# A nanobody interface with an *Aeribacillus* HPr domain-containing protein

The target is an HPr domain-containing protein from *Aeribacillus*.

Target sequence: MKKHEISVYLTKEMEPEYVISLVHEAIKFNSYILFQTKKLQLNAKSVLSMLGFSAFLEGHVVISAEGEDSLEAVKNLQDFLSPKCSKATSLA

Starting nanobody, numbered sequentially: QVQLQESGGGLVQAGGSLRLSCVASGRNLSGDTAVWFRQAPGKERKFVAAIDGGDTMYAESVKGRFTISRDNAKNTVHLQMNSLKPEDTAVYYCHSVNLRTLEQYWGKGTQVTVSS

Modelled complex:
Amino acid sequence: MKKHEISVYLTKEMEPEYVISLVHEAIKFNSYILFQTKKLQLNAKSVLSMLGFSAFLEGHVVISAEGEDSLEAVKNLQDFLSPKCSKATSLA
Amino acid sequence: QVQLQESGGGLVQAGGSLRLSCVASGRNLSGDTAVWFRQAPGKERKFVAAIDGGDTMYAESVKGRFTISRDNAKNTVHLQMNSLKPEDTAVYYCHSVNLRTLEQYWGKGTQVTVSS
Repeated sequence: MKKHEISVYLTKEMEPEYVISLVHEAIKFNSYILFQTKKLQLNAKSVLSMLGFSAFLEGHVVISAEGEDSLEAVKNLQDFLSPKCSKATSLA
Repeated sequence: QVQLQESGGGLVQAGGSLRLSCVASGRNLSGDTAVWFRQAPGKERKFVAAIDGGDTMYAESVKGRFTISRDNAKNTVHLQMNSLKPEDTAVYYCHSVNLRTLEQYWGKGTQVTVSS
């Protein structure tokens, strides 16, 4: 079984609507997908877990996927999360 | 046309109870994830409780005091709120989403005010 991991550094909070969209993105893949920190592991396809604990997804987060589409899964989720990995801008 | 309508809010003394209801029309809630959110004045909208199938999840601040439930026959989601505190004062919103399609809907909200 293929397994891939990628790290992201999350600097912005995810609104609940964004979390729901993230779960929707994860569900598109057959792989088993986890978001992991030092304190917790979350099944990316569990909307209840993600809504209940997404506030703890900050800083260094490992996205792991295990399955035939695991590489595509981690790349897609990294791209989806990229707006939350940038530093806040001073445009407003 | 899909509509979610919340009811059951109001003014209550601290320590009291309220039961919120969210009735859907134009859509069957049984296939959706249902979520209660709340928004206090000047604050961001916060997660309160969710139900998906037979499973539930609660924000830590309400665990043990609030209970989410769903009556599929009446196409209604409830939030039983016990041991209310002034910090529970907010507009409470019902949200429904189908995770496979990302179809989602919001109610207009119901005010809950808890006085000390």

All structures and effects on binding described here are computational predictions, not measurements.

## CDR3 position 99 and the target's helices

With D52N/L99F introduced in the first trial, predicted affinity falls sharply relative to the starting design, which serves as the template. In the template, binder D52 in CDR2 rests against target L48, while L99 in CDR3 packs against target V23 and V47 and hydrogen-bonds to H24 through its backbone. The variant cannot be placed reliably, so whether the lost charge or the bulkier ring is responsible remains open.

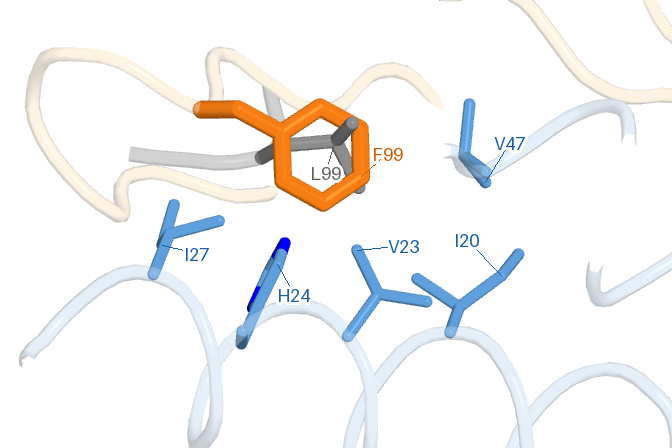
L99F beside target I20, V23, H24, I27 and V47, with the old side chain gray, the new one orange and target residues blue. Dashes in these pictures mark polar contacts in a single prediction; the discussion ignores those that don't recur across predictions.

T33S/L99M is evaluated next, and the computed call is strongly unfavorable. Binder T33 in CDR1 and L99 both contact target V47. Serine removes a methyl group and methionine replaces a branched side chain with a flexible one, which may loosen this nonpolar patch, although no dependable pose emerges.

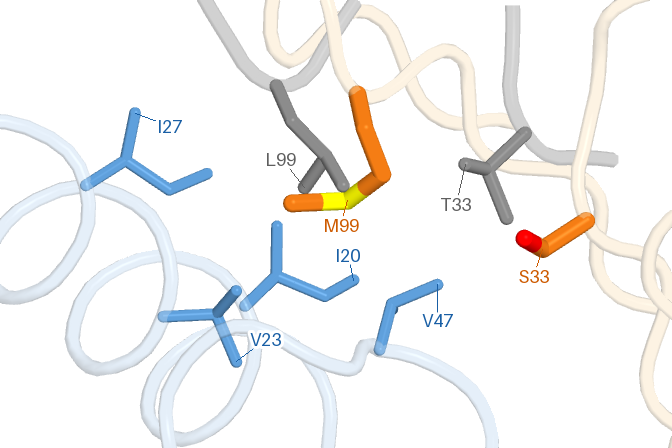
T33S/L99M with target I20, V23, I27 and V47.

Against the target, the L99Y/L102Q form is predicted to perform far worse than the template. Binder L102, also in CDR3, originally lies against target S21 and H24. The variant's placement is uncertain, but adding polar groups at both leucine positions plausibly weakens their packing.

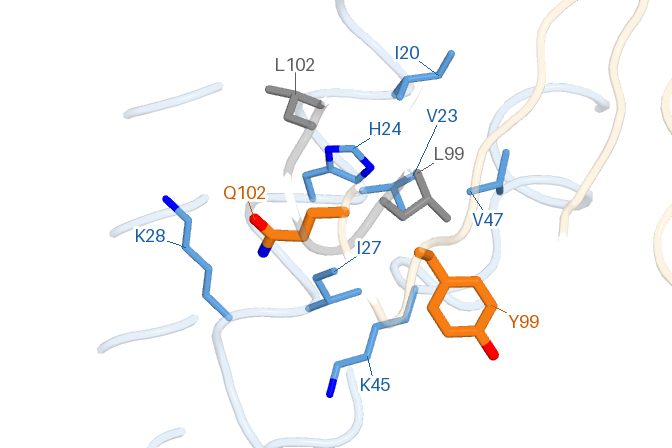
L99Y/L102Q with target I20, V23, H24, I27, K28, K45 and V47.

With L99Y/T101H introduced, modelled affinity again drops steeply, and the binding geometry is unresolved. Binder T101 only grazes target H24, so suspicion falls on the tyrosine, which may fit poorly against target V23 and V47.

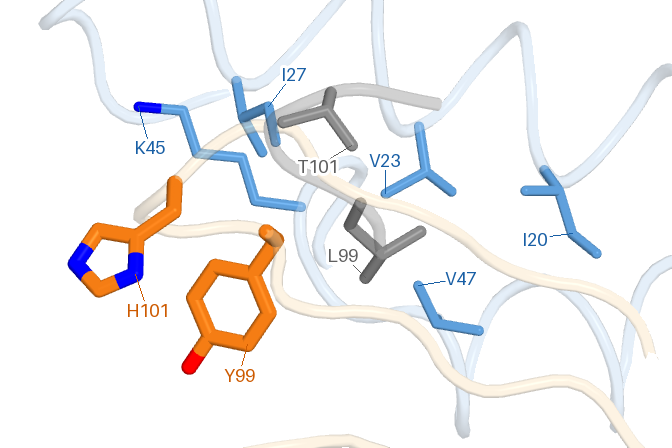
L99Y/T101H with target I20, V23, I27, K45 and V47.

## The CDR loops around target I20, V47 and L48

For M57Q/V97F, the computed effect on binding is favorable, and this variant becomes the template. In CDR2, Q57 keeps the methionine's contacts with target L48 and G52 but gives up F53. In CDR3, F97 retains the valine's contact with target I20 and also reaches V47, suggesting that the ring bridges these nonpolar residues. Binder L99 gains packing against target H24, while binder T33 and V35 lose their packing against V47 and L51, respectively.

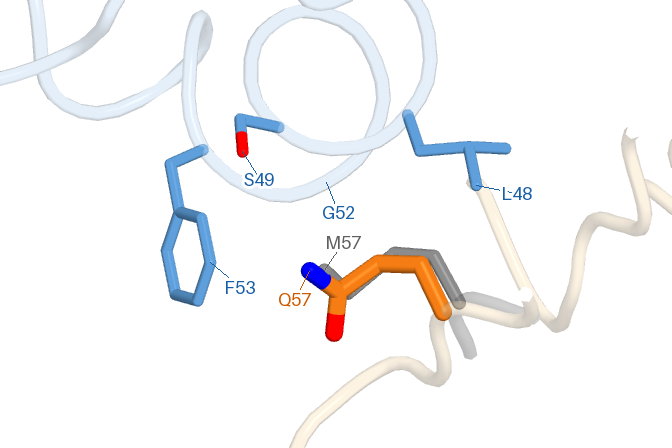
M57Q with target L48, S49, G52 and F53.

The N28T/N98L form is predicted to perform on a par with the new template and is not retained. Binder positions 28 in CDR1 and 98 in CDR3 make no persistent target contact before or after substitution, consistent with the neutral result.

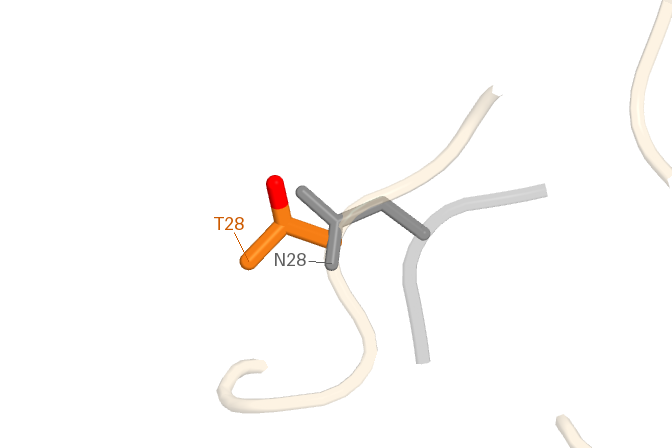
N28T, with no target residue near enough to be drawn.

With D52M/D55I introduced, predicted affinity falls a long way. Binder D52 packs against target L48, which D55 merely brushes. Nonpolar replacements might seem suited to a leucine, yet the variant has no reliable pose. The aspartates may help to shape CDR2 or keep its exposed surface solvated.

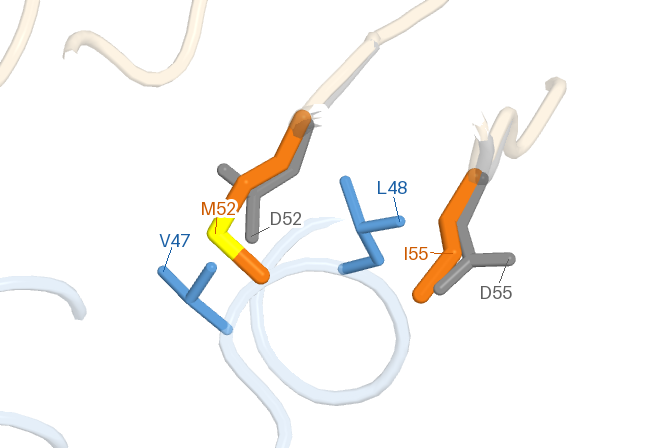
D52M/D55I laid onto the earlier design's pose, with target V47 and L48.

The computed call on L102A/Q104M is unfavorable. Binder A102 still meets target H24, and M104 packs against I20, whereas the glutamine only skimmed E17. Alanine offers the histidine much less surface than leucine does, a loss that the new methionine contact may not repay.

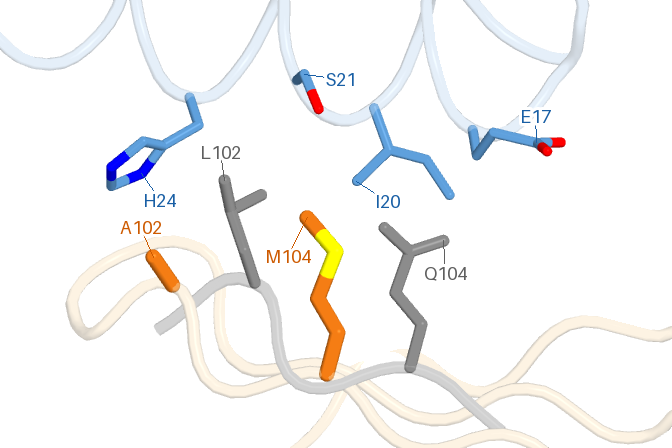
L102A/Q104M with target E17, I20, S21 and H24.

Against the target, A50S/L99R is expected to perform far worse than the template. Binder A50 in CDR2 lightly touches target L48, while L99 now sits among V23, H24, I27 and V47. No credible pose is obtained, but placing a charged arginine in this largely nonpolar site would probably be costly.

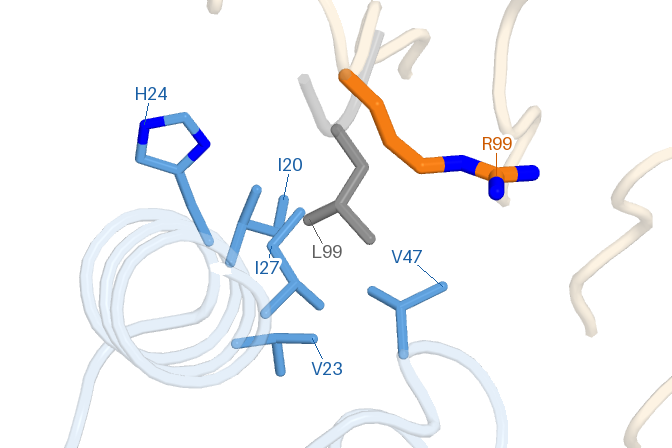
L99R laid onto the earlier design's pose, with target I20, V23, H24, I27 and V47.

## CDR3 and its surroundings at target H24

With R100T/Q104I introduced, modelled affinity declines. Binder T100 stays at the margin of target H24 and I27, as the arginine did, and I104 lacks even the glutamine's faint contact with E17. These small differences do not explain the decline, though two β-branched residues could alter the loop's conformation.

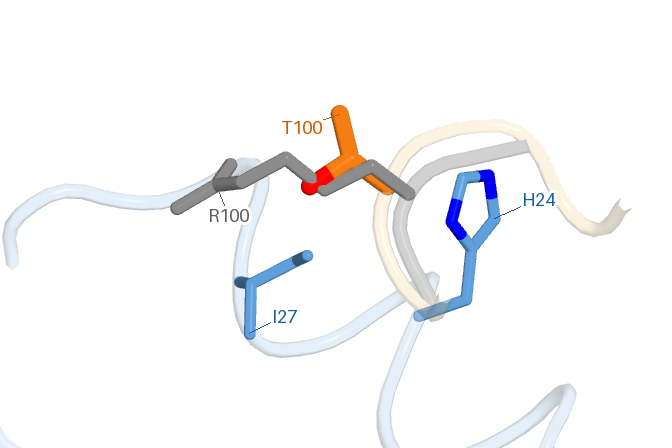
R100T with target H24 and I27.

F97S/L102E is computed to be strongly unfavorable for binding. Binder S97 gives up the ring's packing against target I20 and V47 and only grazes H24. Binder E102 trades packing on H24 for glancing contact with H24 and K28, and the backbone hydrogen bond from binder L99 disappears. The nearby lysine apparently cannot compensate for the loss of nonpolar surface.

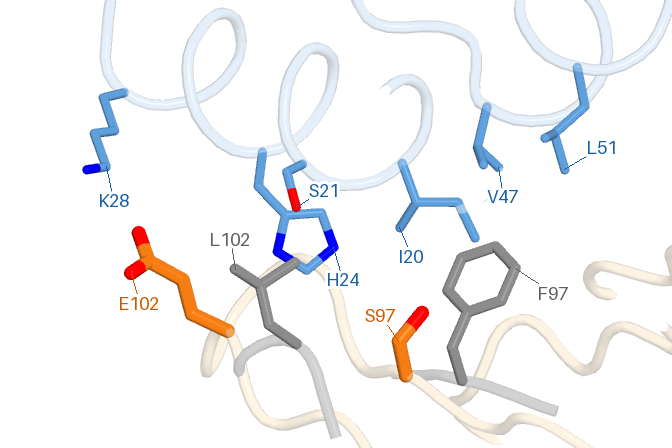
F97S/L102E with target I20, S21, H24, K28, V47 and L51.

The V35T/R100L form is predicted to fare far worse than the template. Binder V35 in CDR1 lies at the edge of target L51, and R100 at the edge of H24 and I27. Threonine adds a hydroxyl near a nonpolar residue and leucine removes a charge, but such light contacts, with no trustworthy pose for comparison, leave the large effect unexplained.

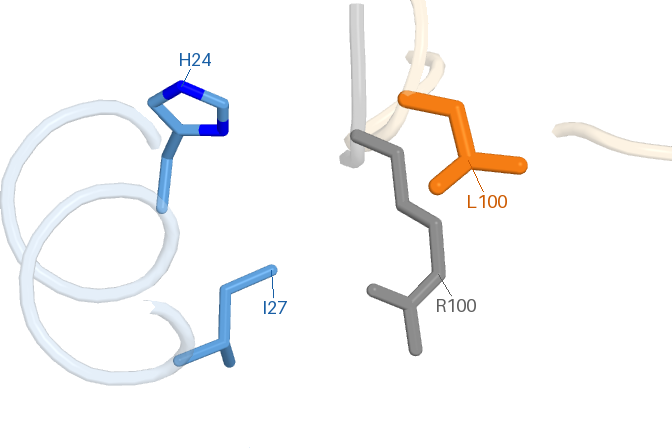
R100L laid onto the earlier design's pose, with target H24 and I27.

## CDR2, CDR1 and the periphery

With A50F/T56A introduced, predicted affinity drops sharply, and the binder's position becomes uncertain. Both original CDR2 residues have only marginal contact with target L48. There may be no room for a ring at binder position 50, although losing the threonine could also disturb the loop.

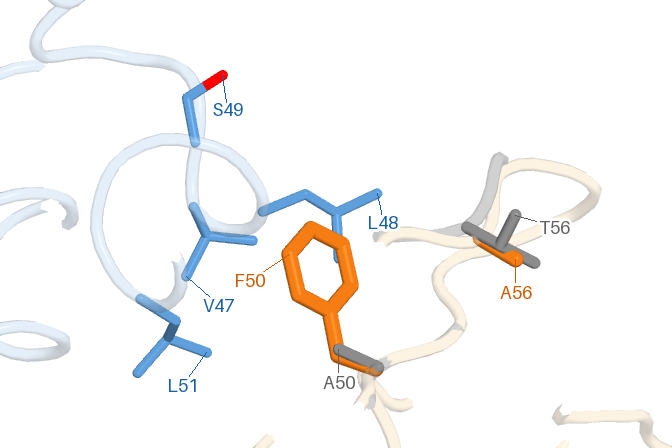
A50F/T56A laid onto the earlier design's pose, with target V47, L48, S49 and L51.

D32Y/N98L receives a favorable computed call and is carried forward as the template. Neither binder position contacts the target steadily in either form, but binder R100 gains a backbone hydrogen bond to target H24, which suggests an indirect effect on CDR3. Because N98L was neutral alongside N28T, the CDR1 tyrosine may matter, alone or with the leucine, but it is not tested separately.

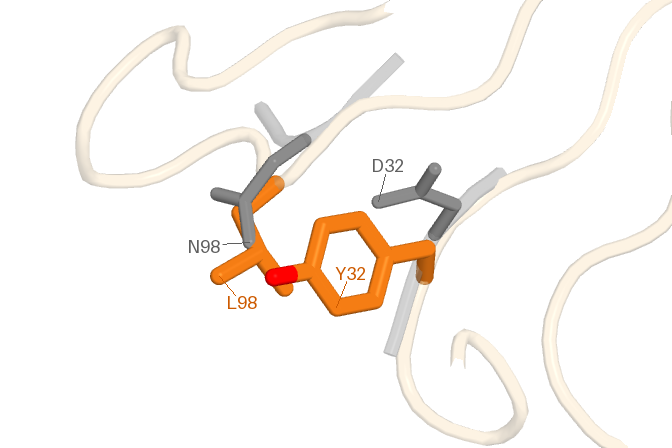
D32Y/N98L, with no target residue close enough to be shown.

## The CDR3 side chains and their CDR2 neighbors

Against the target, L99Q/L102P is predicted to perform far worse than this template. Binder Q99 keeps the backbone hydrogen bond to target H24 and the contact with V47, but loses packing against V23, H24 and I27. Binder P102 scarcely reaches H24, and R100 loses its hydrogen bond. Binder T33 and V35 regain target V47 and L51, which seems a poor exchange for the leucines' nonpolar packing.

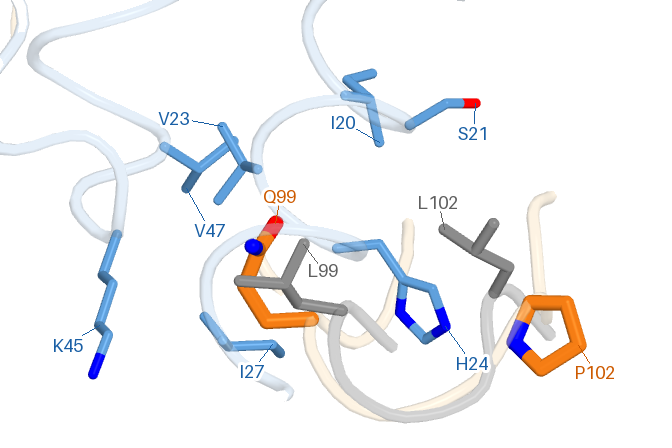
L99Q/L102P with target I20, S21, V23, H24, I27, K45 and V47.

With D55N/L102Y introduced, modelled affinity falls. Binder N55 remains peripheral to target L48, while Y102 extends the leucine's contact with H24 to I20 and S21. However, binder L99 loses target V47 and R100 loses its hydrogen bond to H24. The larger ring may gain its contacts by displacing the rest of CDR3.

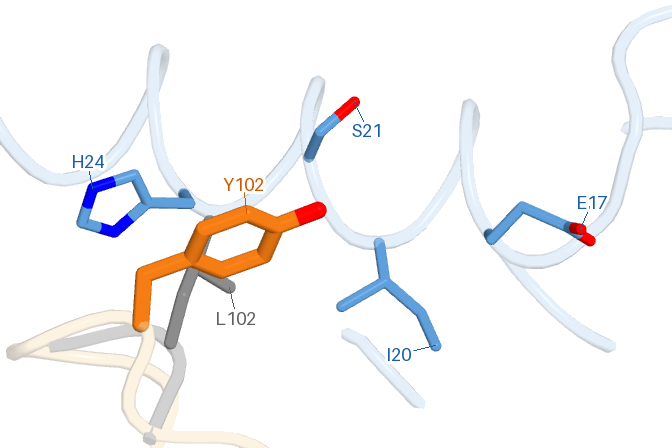
L102Y with target E17, I20, S21 and H24.

The computed call on Q57M/Q104N is neutral, so the template is kept. Binder M57 recovers target F53 in addition to L48 and G52, and position 104 has no lasting contact with either amide. The F53 contact therefore appears to add little, which indirectly points to V97F as the source of the earlier M57Q/V97F gain.

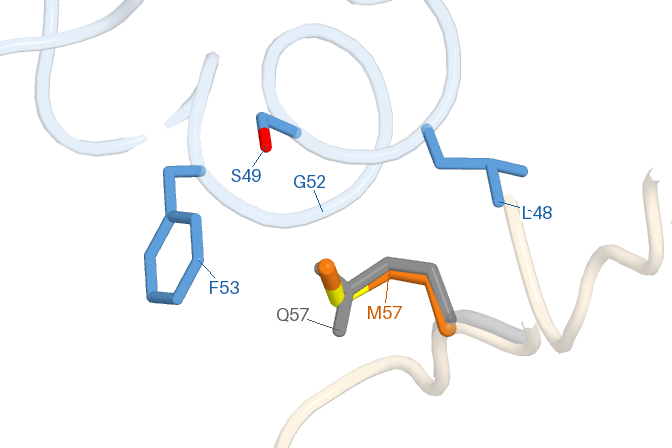
Q57M with target L48, S49, G52 and F53.

The D55Y/F97I form is expected to bind far less well than the template. Binder Y55, like the aspartate, only brushes target L48. Binder I97 holds target I20 but no longer reaches V47, and L99 loses packing against H24 and I27, while binder V35 regains L51. This resembles the arrangement with valine at position 97, suggesting that nonpolar character is insufficient there without the ring's reach.

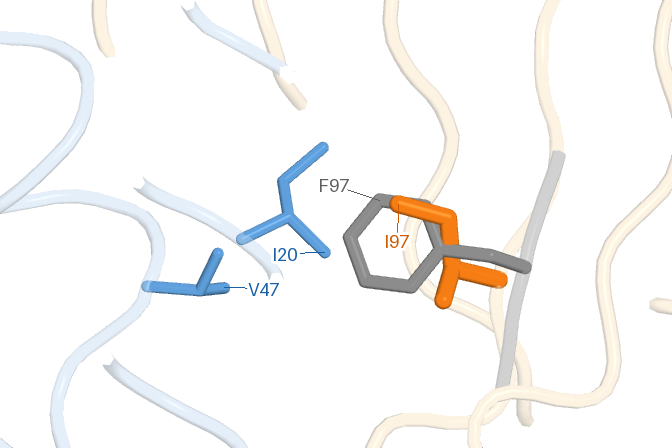
F97I with target I20 and V47.

With L99W/T101H introduced, predicted affinity falls steeply and no convincing pose remains. Binder T101 was marginal to target H24, whereas L99 fitted among V23, H24, I27 and V47. Tryptophan is probably too large for that site, although a contribution from the new histidine cannot be excluded.

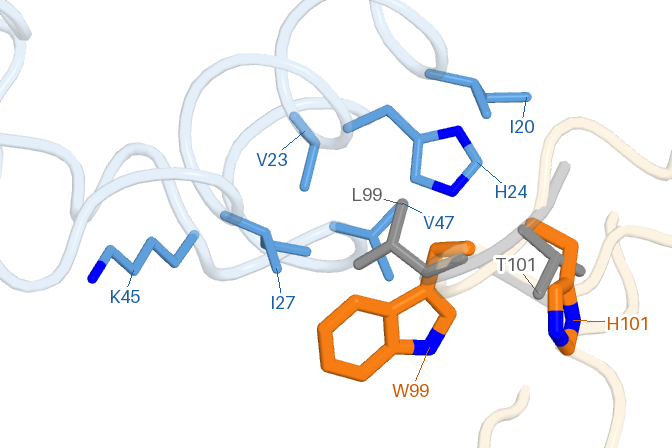
L99W/T101H with target I20, V23, H24, I27, K45 and V47.

## What the target wants from a binder

The best design carries D32Y/M57Q/V97F/N98L. It is predicted to bind far better than the starting nanobody, and its interface is modelled with confidence.

Final sequence: QVQLQESGGGLVQAGGSLRLSCVASGRNLSGYTAVWFRQAPGKERKFVAAIDGGDTQYAESVKGRFTISRDNAKNTVHLQMNSLKPEDTAVYYCHSFLLRTLEQYWGKGTQVTVSS

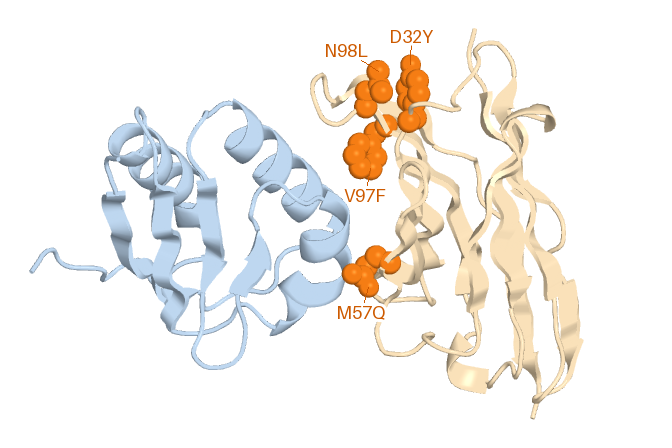
The final complex, with the target pale blue, the binder pale orange and side chains that differ from the start as orange spheres.

The predictions favor a CDR3 that closely covers target I20, V23, H24, I27 and V47. Binder position 97 does best with phenylalanine, which spans I20 and V47. Position 99 appears to need leucine, since every variant with an aromatic, flexible, polar or charged replacement fares far worse. Leucine is also preferred at 102, against target H24, which forms hydrogen bonds with the backbone of binder L99 and R100. These preferences are inferred, because every trial changes two residues together.

In CDR2, the predictions favor keeping D52 against target L48, a small residue at 50 and aspartate at 55, while 57 accepts glutamine or methionine. Y32 and L98 are favored as a pair despite having no steady target contact.

The binder's framework completes the modelled interface, although its contacts are not varied. Binder F37 and F47 pack against target P16, F47 also covers L51 and G52, and W106 lies against E17. Binder R45 and K46 form salt bridges with target E17 and E13, respectively, while binder E44 sits near the like charges of E13 and E15.

The predictions argue against polar or charged side chains at binder positions 97, 99 and 102, against rings at 99, and against added bulk that gains peripheral contacts while loosening the fit of CDR3 around target H24 and V47.